The target is a DUF4240 domain-containing protein from Mitsuaria sp. WAJ17, possibly a single domain of it.

Target sequence: MSEDQFWALIDAARREAGDNLDERVSALGRQLHALSLEGIQAFQNQYDRCIHQAYRWDLWGAAYLMNGGCSDDGFLYFCHWLISEGRARFQATLADPDSLAEIPRRDYFDLELFAYEAPKAFEAKGGGELERDYNIELATPEGEEWDEDELPKLFPRLAAKYAS

Starting nanobody, numbered sequentially along the chain: EVQLVESGGGLVQAGGSLRLSCAASGSIISENNMRWYRQAPGKQRELVASINPRGITSYVDSVKGRFTISRDNAENTLYLQMNSLKPEDTAVYYCWDDPRRRGSPGYWGQGTQVTVSS

A model of the two together, with the target as the first chain:
Amino acid sequence: MSEDQFWALIDAARREAGDNLDERVSALGRQLHALSLEGIQAFQNQYDRCIHQAYRWDLWGAAYLMNGGCSDDGFLYFCHWLISEGRARFQATLADPDSLAEIPRRDYFDLELFAYEAPKAFEAKGGGELERDYNIELATPEGEEWDEDELPKLFPRLAAKYAS
Amino acid sequence: EVQLVESGGGLVQAGGSLRLSCAASGSIISENNMRWYRQAPGKQRELVASINPRGITSYVDSVKGRFTISRDNAENTLYLQMNSLKPEDTAVYYCWDDPRRRGSPGYWGQGTQVTVSS
Repeated sequence: MSEDQFWALIDAARREAGDNLDERVSALGRQLHALSLEGIQAFQNQYDRCIHQAYRWDLWGAAYLMNGGCSDDGFLYFCHWLISEGRARFQATLADPDSLAEIPRRDYFDLELFAYEAPKAFEAKGGGELERDYNIELATPEGEEWDEDELPKLFPRLAAKYAS
Repeated sequence: EVQLVESGGGLVQAGGSLRLSCAASGSIISENNMRWYRQAPGKQRELVASINPRGITSYVDSVKGRFTISRDNAENTLYLQMNSLKPEDTAVYYCWDDPRRRGSPGYWGQGTQVTVSS
């Protein structure tokens, strides 16, 4: 599965579900169930690479401002939400995390369930446990670790939008 | 030290109700993302319900309309009201506390058993 094919599935789920995050999960699940076991595995490999690309201190700083604090697990769940927003938003965010100020406000940015759709489809189709190409738990985030008081300077648009 | 103590589990007939409690200490649950997870024998732990600091709730589809997550901030206690219980709801139910702080992995309770008989 190419990167283009991967994002075509994610973007299709987002187009179908719009801003309804629960429906994004369901829509992705339906698409993955139509794939072969090999296709689901290839999807997961691309998904894990997206998580690795997002595993950065600056994105964690953005998530910290947007969610009013962000634990280690909270940041992973934020990254699952970010992927679910589609290719254009994912790439814009990697280039400039402060651009997330353009996204409509939500109470909380978290889509943990999005991460489970490929493993669930793989198991349901008789594949057993999905293999994972992951180093995320063994890696530190890329970039410069921040202090909380630096975040408004690093992300002025997000700080202005999510202050209070 | 954060401690979460679940209670209220037990044996109940299908169609019955139970109310689970999670008493927290060392953490202020009104400031955190709080969740209920469950794990049936031989299965992965799955999210059931969540409540955020603003009181916004979400549920997995299989429990929507039957389960209600809530909290009592004065008692620092999280609840799960479970109605119209089904045998497939049989699991150990876990309280989970996300303090929303960097360097914190979140905290788990010990679990409480819910068994739904036909």

All structures and effects on binding described here are computed predictions, not laboratory measurements.

## Round 1

What does N33Y+R35G+P105L do to the starting nanobody, the first parent? It underperforms in silico and cannot be placed reliably on the target. In the parent's CDR1, N33 hydrogen-bonds to target Y108, while R35 rests against target Y77 and forms salt bridges with D110 and E112. Glycine cannot pair with those acids, a plausible cost, though the swaps are not tested separately.

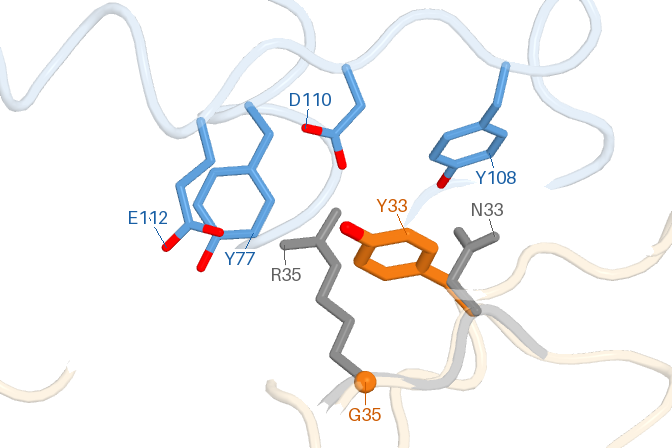
N33Y and R35G laid onto the parent's pose near Y77, Y108, D110 and E112, with old side chains gray, new ones orange and target residues blue. The close-ups each come from a single predicted structure, whose polar contacts are dashed; only those that persist from model to model count as bonds in the text.

## Round 2

How does R100Q+R101I+R102G in CDR3 fare? The calculation disfavors it, and its pose is uncertain. The parent's R100 hydrogen-bonds to the backbone of target N67 and G68. R102 lies against target W57, W60 and W146 and pairs with E145, while R101 makes only glancing contact. Removing all three arginines probably sacrifices both packing and attraction to an acidic surface.

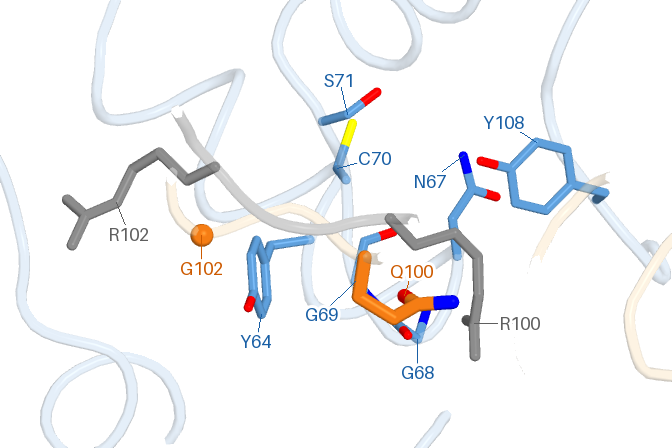
R102G and R100Q laid onto the parent's pose, near target Y64, N67 to S71 and Y108.

## Round 3

What follows from R54K+D98P+R102V? The modelled interface deteriorates, with no dependable pose to inspect. Lysine keeps the charge that CDR2's R54 offers target D107. In CDR3, however, proline cannot reproduce D98's hydrogen bond to target S71, and valine cannot pair with target E145. Which change matters is unresolved.

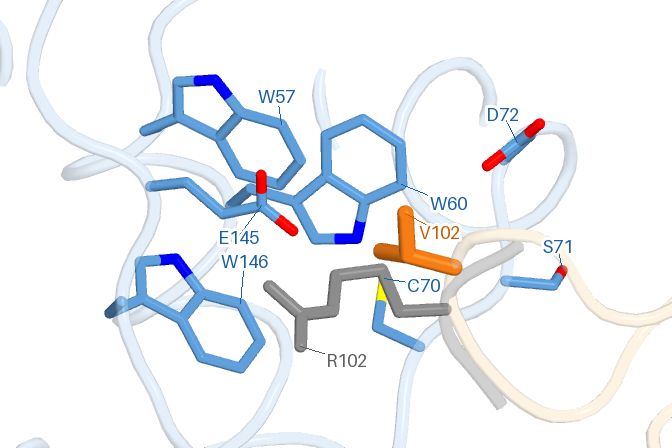
R102V with target W57, W60, C70 to D72, E145 and W146.

## Round 4

Does N52T+R100G+P105N change the picture? It comes out about level with the parent in silico, and the parent stays. Binder N52 and P105 only graze target D107 and D73, respectively, so they may have little to lose. R100 has more contacts, and these do not explain the tie. With the variant's pose uncertain, this is weak evidence that the arginine is dispensable.

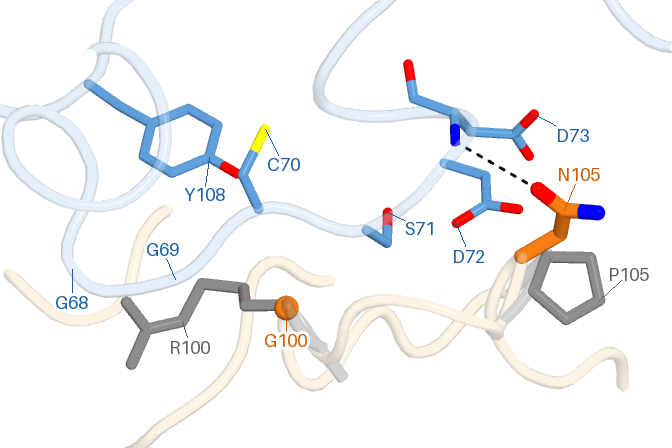
R100G and P105N near target G68 to D73 and Y108.

## Round 5

What happens with P53F+R54K+S58L in CDR2? The modelled interface improves greatly, and this variant becomes the parent. Neither P53 nor S58 had a steady contact. Now F53 packs against target Y108, and L58 brushes target D22 and L113. K54 hydrogen-bonds to the backbone of target D107, replacing R54's salt bridge to that residue and its unfavorable approach to target R105. Binder R100 loses its bond to target N67.

Added aromatic packing and reduced charge repulsion are both reasonable explanations, but the credit belongs to the three swaps together.

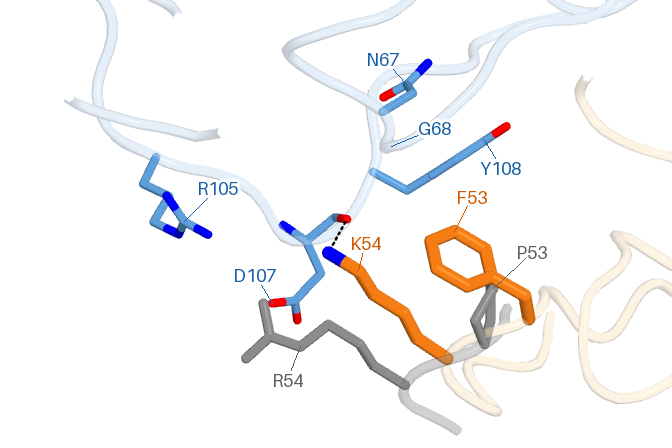
R54K and P53F with target N67, G68, R105, D107 and Y108.

## Round 6

How does the new parent respond to D98T+R100Y+R102H? The variant is strongly disfavored by the calculation, which finds no convincing placement. The parent's D98 and R100 bond to the target loop spanning G68 to S71, and R102 pairs with target E145 and D147. Tyrosine and a mostly neutral histidine are probably poor substitutes for long, charged side chains here.

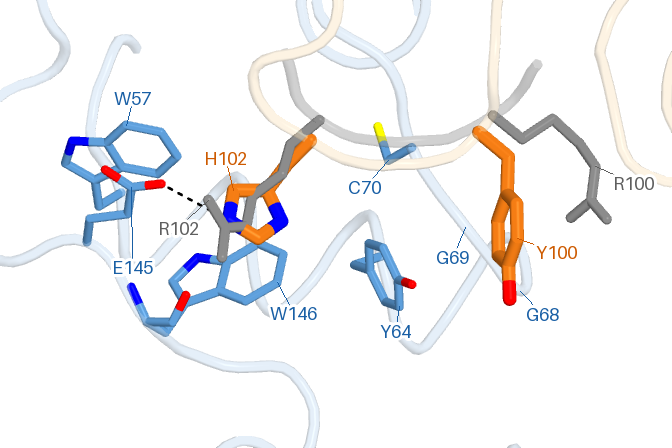
R102H and R100Y near target W57, Y64, G68 to C70, E145 and W146.

## Round 7

What is the effect of N33H+N52Y+D98E, one swap in each CDR? The variant underperforms badly in silico, and its position is unresolved. The parent's N33 and D98 hydrogen-bond to target Y108 and S71, respectively, while N52 lightly contacts Y108. Every replacement is larger, so crowding or misplaced hydrogen-bonding groups could be responsible, even though glutamate preserves the charge.

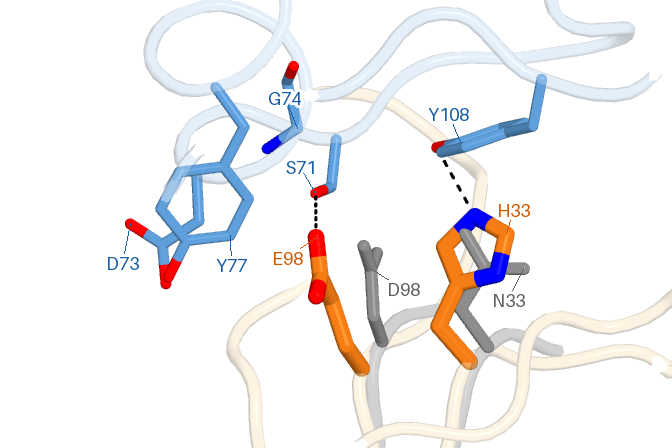
D98E and N33H with target S71, D73, G74, Y77 and Y108.

## Round 8

Where does D98Q+R100L+R102T lead? The modelled interface deteriorates sharply, leaving no trustworthy pose. These are the CDR3 positions changed in round 6, and again all three lose their charges. Leucine has no side-chain donor for the backbone of target G68, and threonine cannot form R102's salt bridges. Their separate costs remain unknown.

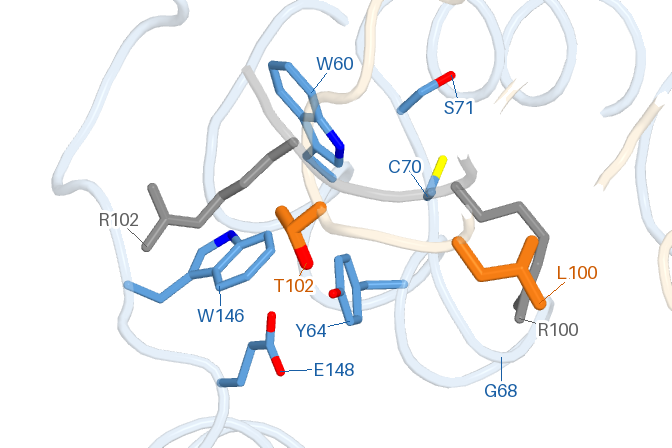
R102T and R100L laid onto the parent's pose, near target W60, Y64, G68, C70, S71, W146 and E148.

## Round 9

What does N52R do alone? The calculation disfavors it. Where N52 only skimmed target Y108, R52 packs against Y108 and D110 and forms a salt bridge with D110. Binder L58 and R102 also gain packing, on target L113 and Y64 respectively. These gains do not explain the result. One possibility is that R52 competes with binder R35, which already pairs with D110.

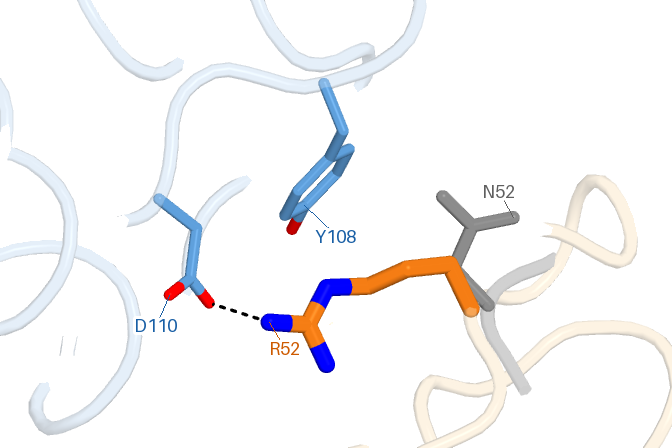
N52R beside target Y108 and D110.

## Round 10

How does R35Q+R100S+R102G compare with the parent? It underperforms by a wide margin in silico and has no reliable placement. The parent's R35 pairs with target D110 and E112, R102 pairs with target E145 and D147, and R100 bonds to the backbone of target G68. Shorter, neutral replacements probably weaken several parts of the interface at once.

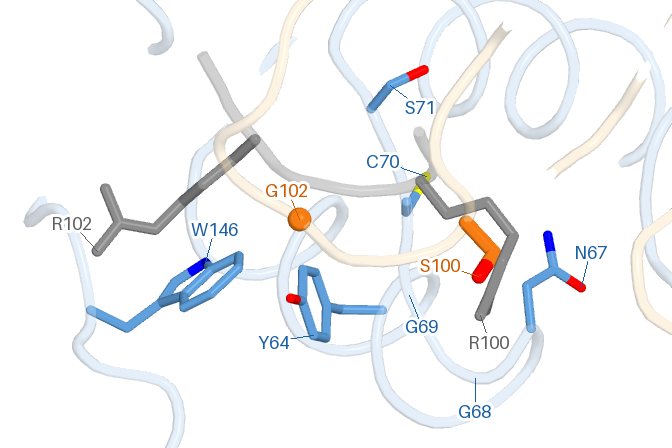
R102G and R100S laid onto the parent's pose, near target Y64, N67 to S71 and W146.

## Round 11

What comes of N33G+L58Q+R102P? The calculation strongly disfavors it and cannot settle on a pose. Glycine removes the side chain that bonds to target Y108, glutamine puts a polar group near target L113, and proline gives up R102's charge and backbone NH. This round alone cannot tell those effects apart.

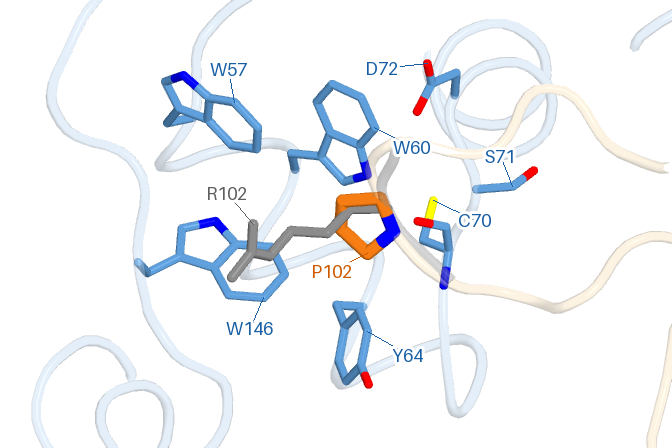
R102P with target W57, W60, Y64, C70 to D72 and W146.

## Round 12

What happens when R100W is the only swap? The modelled interface deteriorates severely, and the pose becomes uncertain. The parent's R100 lies along target G69, hydrogen-bonds to the G68 backbone and makes a backbone-to-backbone bond with C70. Here the loss can be assigned to one position. A rigid indole probably cannot follow this glycine-rich loop as the slender, flexible arginine does.

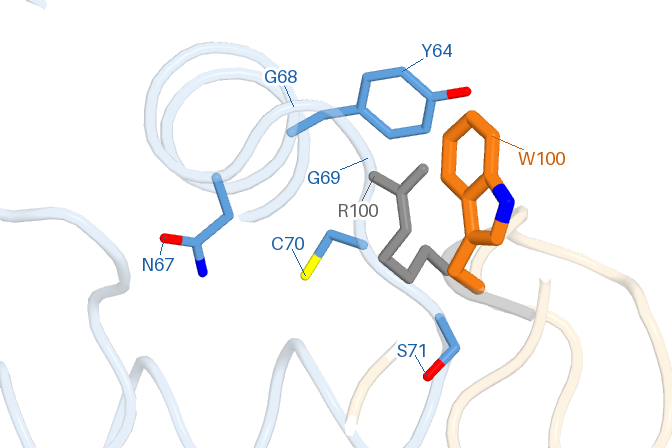
R100W beside target Y64 and N67 to S71.

## Round 13

How does F53N+R102Y+P105L perform? It falls far below the parent in silico, without a credible pose. Asparagine removes the ring that F53 lays against target Y108. Tyrosine replaces R102's charge with a bulky ring near target W60 and W146, while P105 had only slight contact with target D72 and D73. Lost packing and crowding are both possible causes.

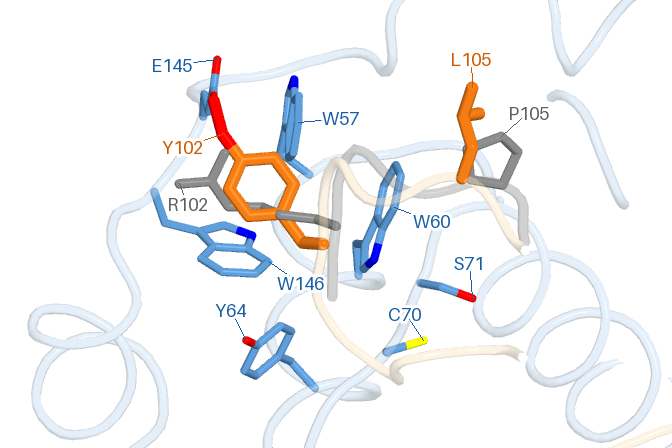
R102Y and P105L near target W57, W60, Y64, C70, S71, E145 and W146.

## Round 14

What does N33V+W96R+R102V bring? The variant is disfavored by the calculation. V33 still packs against target Y108 but cannot hydrogen-bond to it. In CDR3, R96 trades tryptophan's packing on target D73 and Y77 for a salt bridge with D73. Binder D98 now sits near that same acid, and binder S104 loses its backbone bond to target D72.

V102 gives up the arginine's salt bridges and hydrogen bonds but nestles among target W57, W60, Y64 and W146. That aromatic cluster looks suited to a compact nonpolar residue, so the cost may lie in the other swaps.

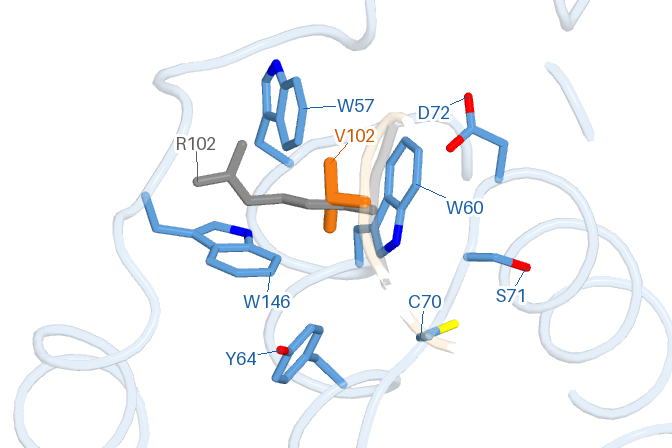
R102V with target W57, W60, Y64, C70 to D72 and W146.

## Round 15

What does R102P do by itself? It outperforms the parent in silico and is carried forward. Proline packs against target W57, W60, Y64 and W146, giving up the salt bridges to E145 and D147 and the backbone bonds to C70 and W146. Its ring probably fits the aromatic cluster well and may stiffen CDR3. The loss in round 11 therefore points to N33G, L58Q or their combination with proline.

Other contacts adjust too. Binder R35 gains a hydrogen bond to target Y77 but releases D110, binder L58 packs on target L113, and framework D61 pairs with target K120. Hydrogen bonds from binder Y37 to target E112 and from binder S104 to target D72 disappear.

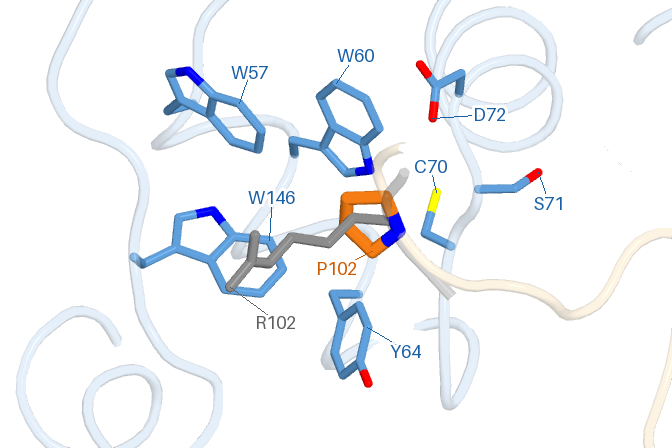
R102P with target W57, W60, Y64, C70 to D72 and W146.

## Round 16

How does N33D+R35P+N52R fare on this parent? The modelled interface improves, and the variant becomes the parent. P35 makes no steady contact, but R52 takes over much of R35's role, packing on target Y77 and Y108 and pairing with D110 and E112. D33 keeps the hydrogen bond to target Y108 and packs against it. Binder K54 adds packing on target D107, and binder R100 gains a bond to the backbone of target G69. Two possible repulsions appear, between binder D33 and target D110 and between binder D98 and target D73.

Since N52R alone was disfavored in round 9, this acidic patch may prefer one arginine to two. That remains an inference, because positions 33 and 102 also differ.

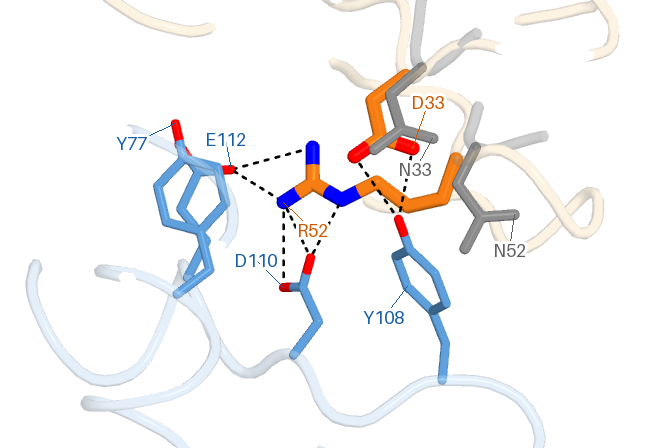
N52R and N33D with target Y77, Y108, D110 and E112.

## Round 17

What is the effect of R100G alone? It underperforms heavily in silico, and the binder shifts its pose. G100 retains none of the arginine's steady contacts with target G68, G69 and C70, and binder D33 leaves target Y108. New contacts, from binder Q44 to target G128 and E129 and from binder K54 to target N67, evidently do not compensate. R100 appears to anchor this parent's pose, although the same swap accompanied a tie in round 4, with other swaps and a weaker parent.

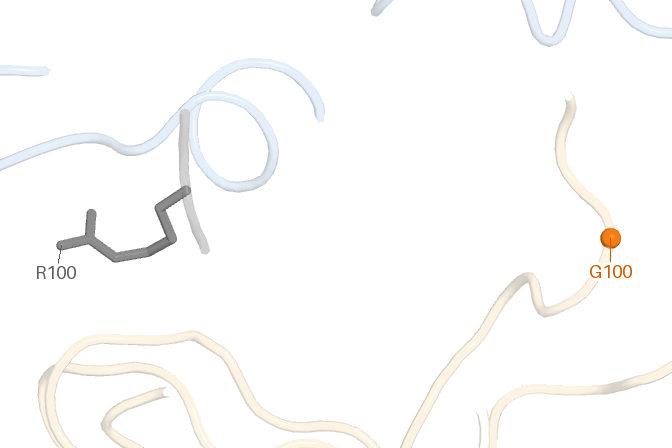
R100G with the parent laid onto the new pose, where no target residue is close enough to be drawn.

## What the predictions favor

The best design comes from round 16 and carries N33D+R35P+N52R+P53F+R54K+S58L+R102P. It far outperforms the starting nanobody in silico, and its interface is predicted with confidence.

Final sequence: EVQLVESGGGLVQAGGSLRLSCAASGSIISENDMPWYRQAPGKQRELVASIRFKGITLYVDSVKGRFTISRDNAENTLYLQMNSLKPEDTAVYYCWDDPRRPGSPGYWGQGTQVTVSS

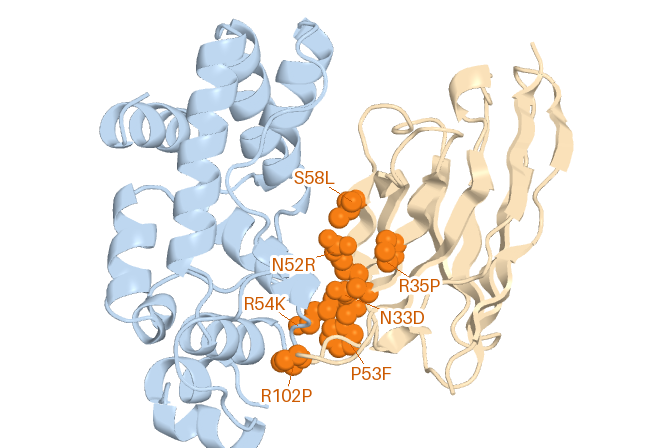
The whole final complex, with the target pale blue, the binder pale orange and side chains that differ from the start as orange spheres.

In CDR3, the predictions favor arginine at 100, bonding to the target's G68 to C70 backbone, and compact, nonpolar proline at 102, among target W57, W60, Y64 and W146. These positions have the clearest evidence from single swaps. Around them, binder D98 bonds to target S71, R101 reaches target Y64 and E148, and G103's backbone bonds to target D72.

Around target Y108, the favored designs have a small hydrogen-bonding residue at binder 33 and an aromatic ring at 53. One arginine serves target D110 and E112, from position 52 in the best design. Binder K54 meets target D107, L58 supplies nonpolar contact with target L113, and D61 pairs with target K120. Support for these choices comes mostly from grouped swaps and modelled contacts.

The calculations argue against tryptophan or glycine at binder 100, adding R52 while R35 remains, and stripping several CDR3 charges at once. They also caution against judging a swap by its salt bridges, since adding one can accompany a worse prediction and trading them for aromatic packing can give a better one.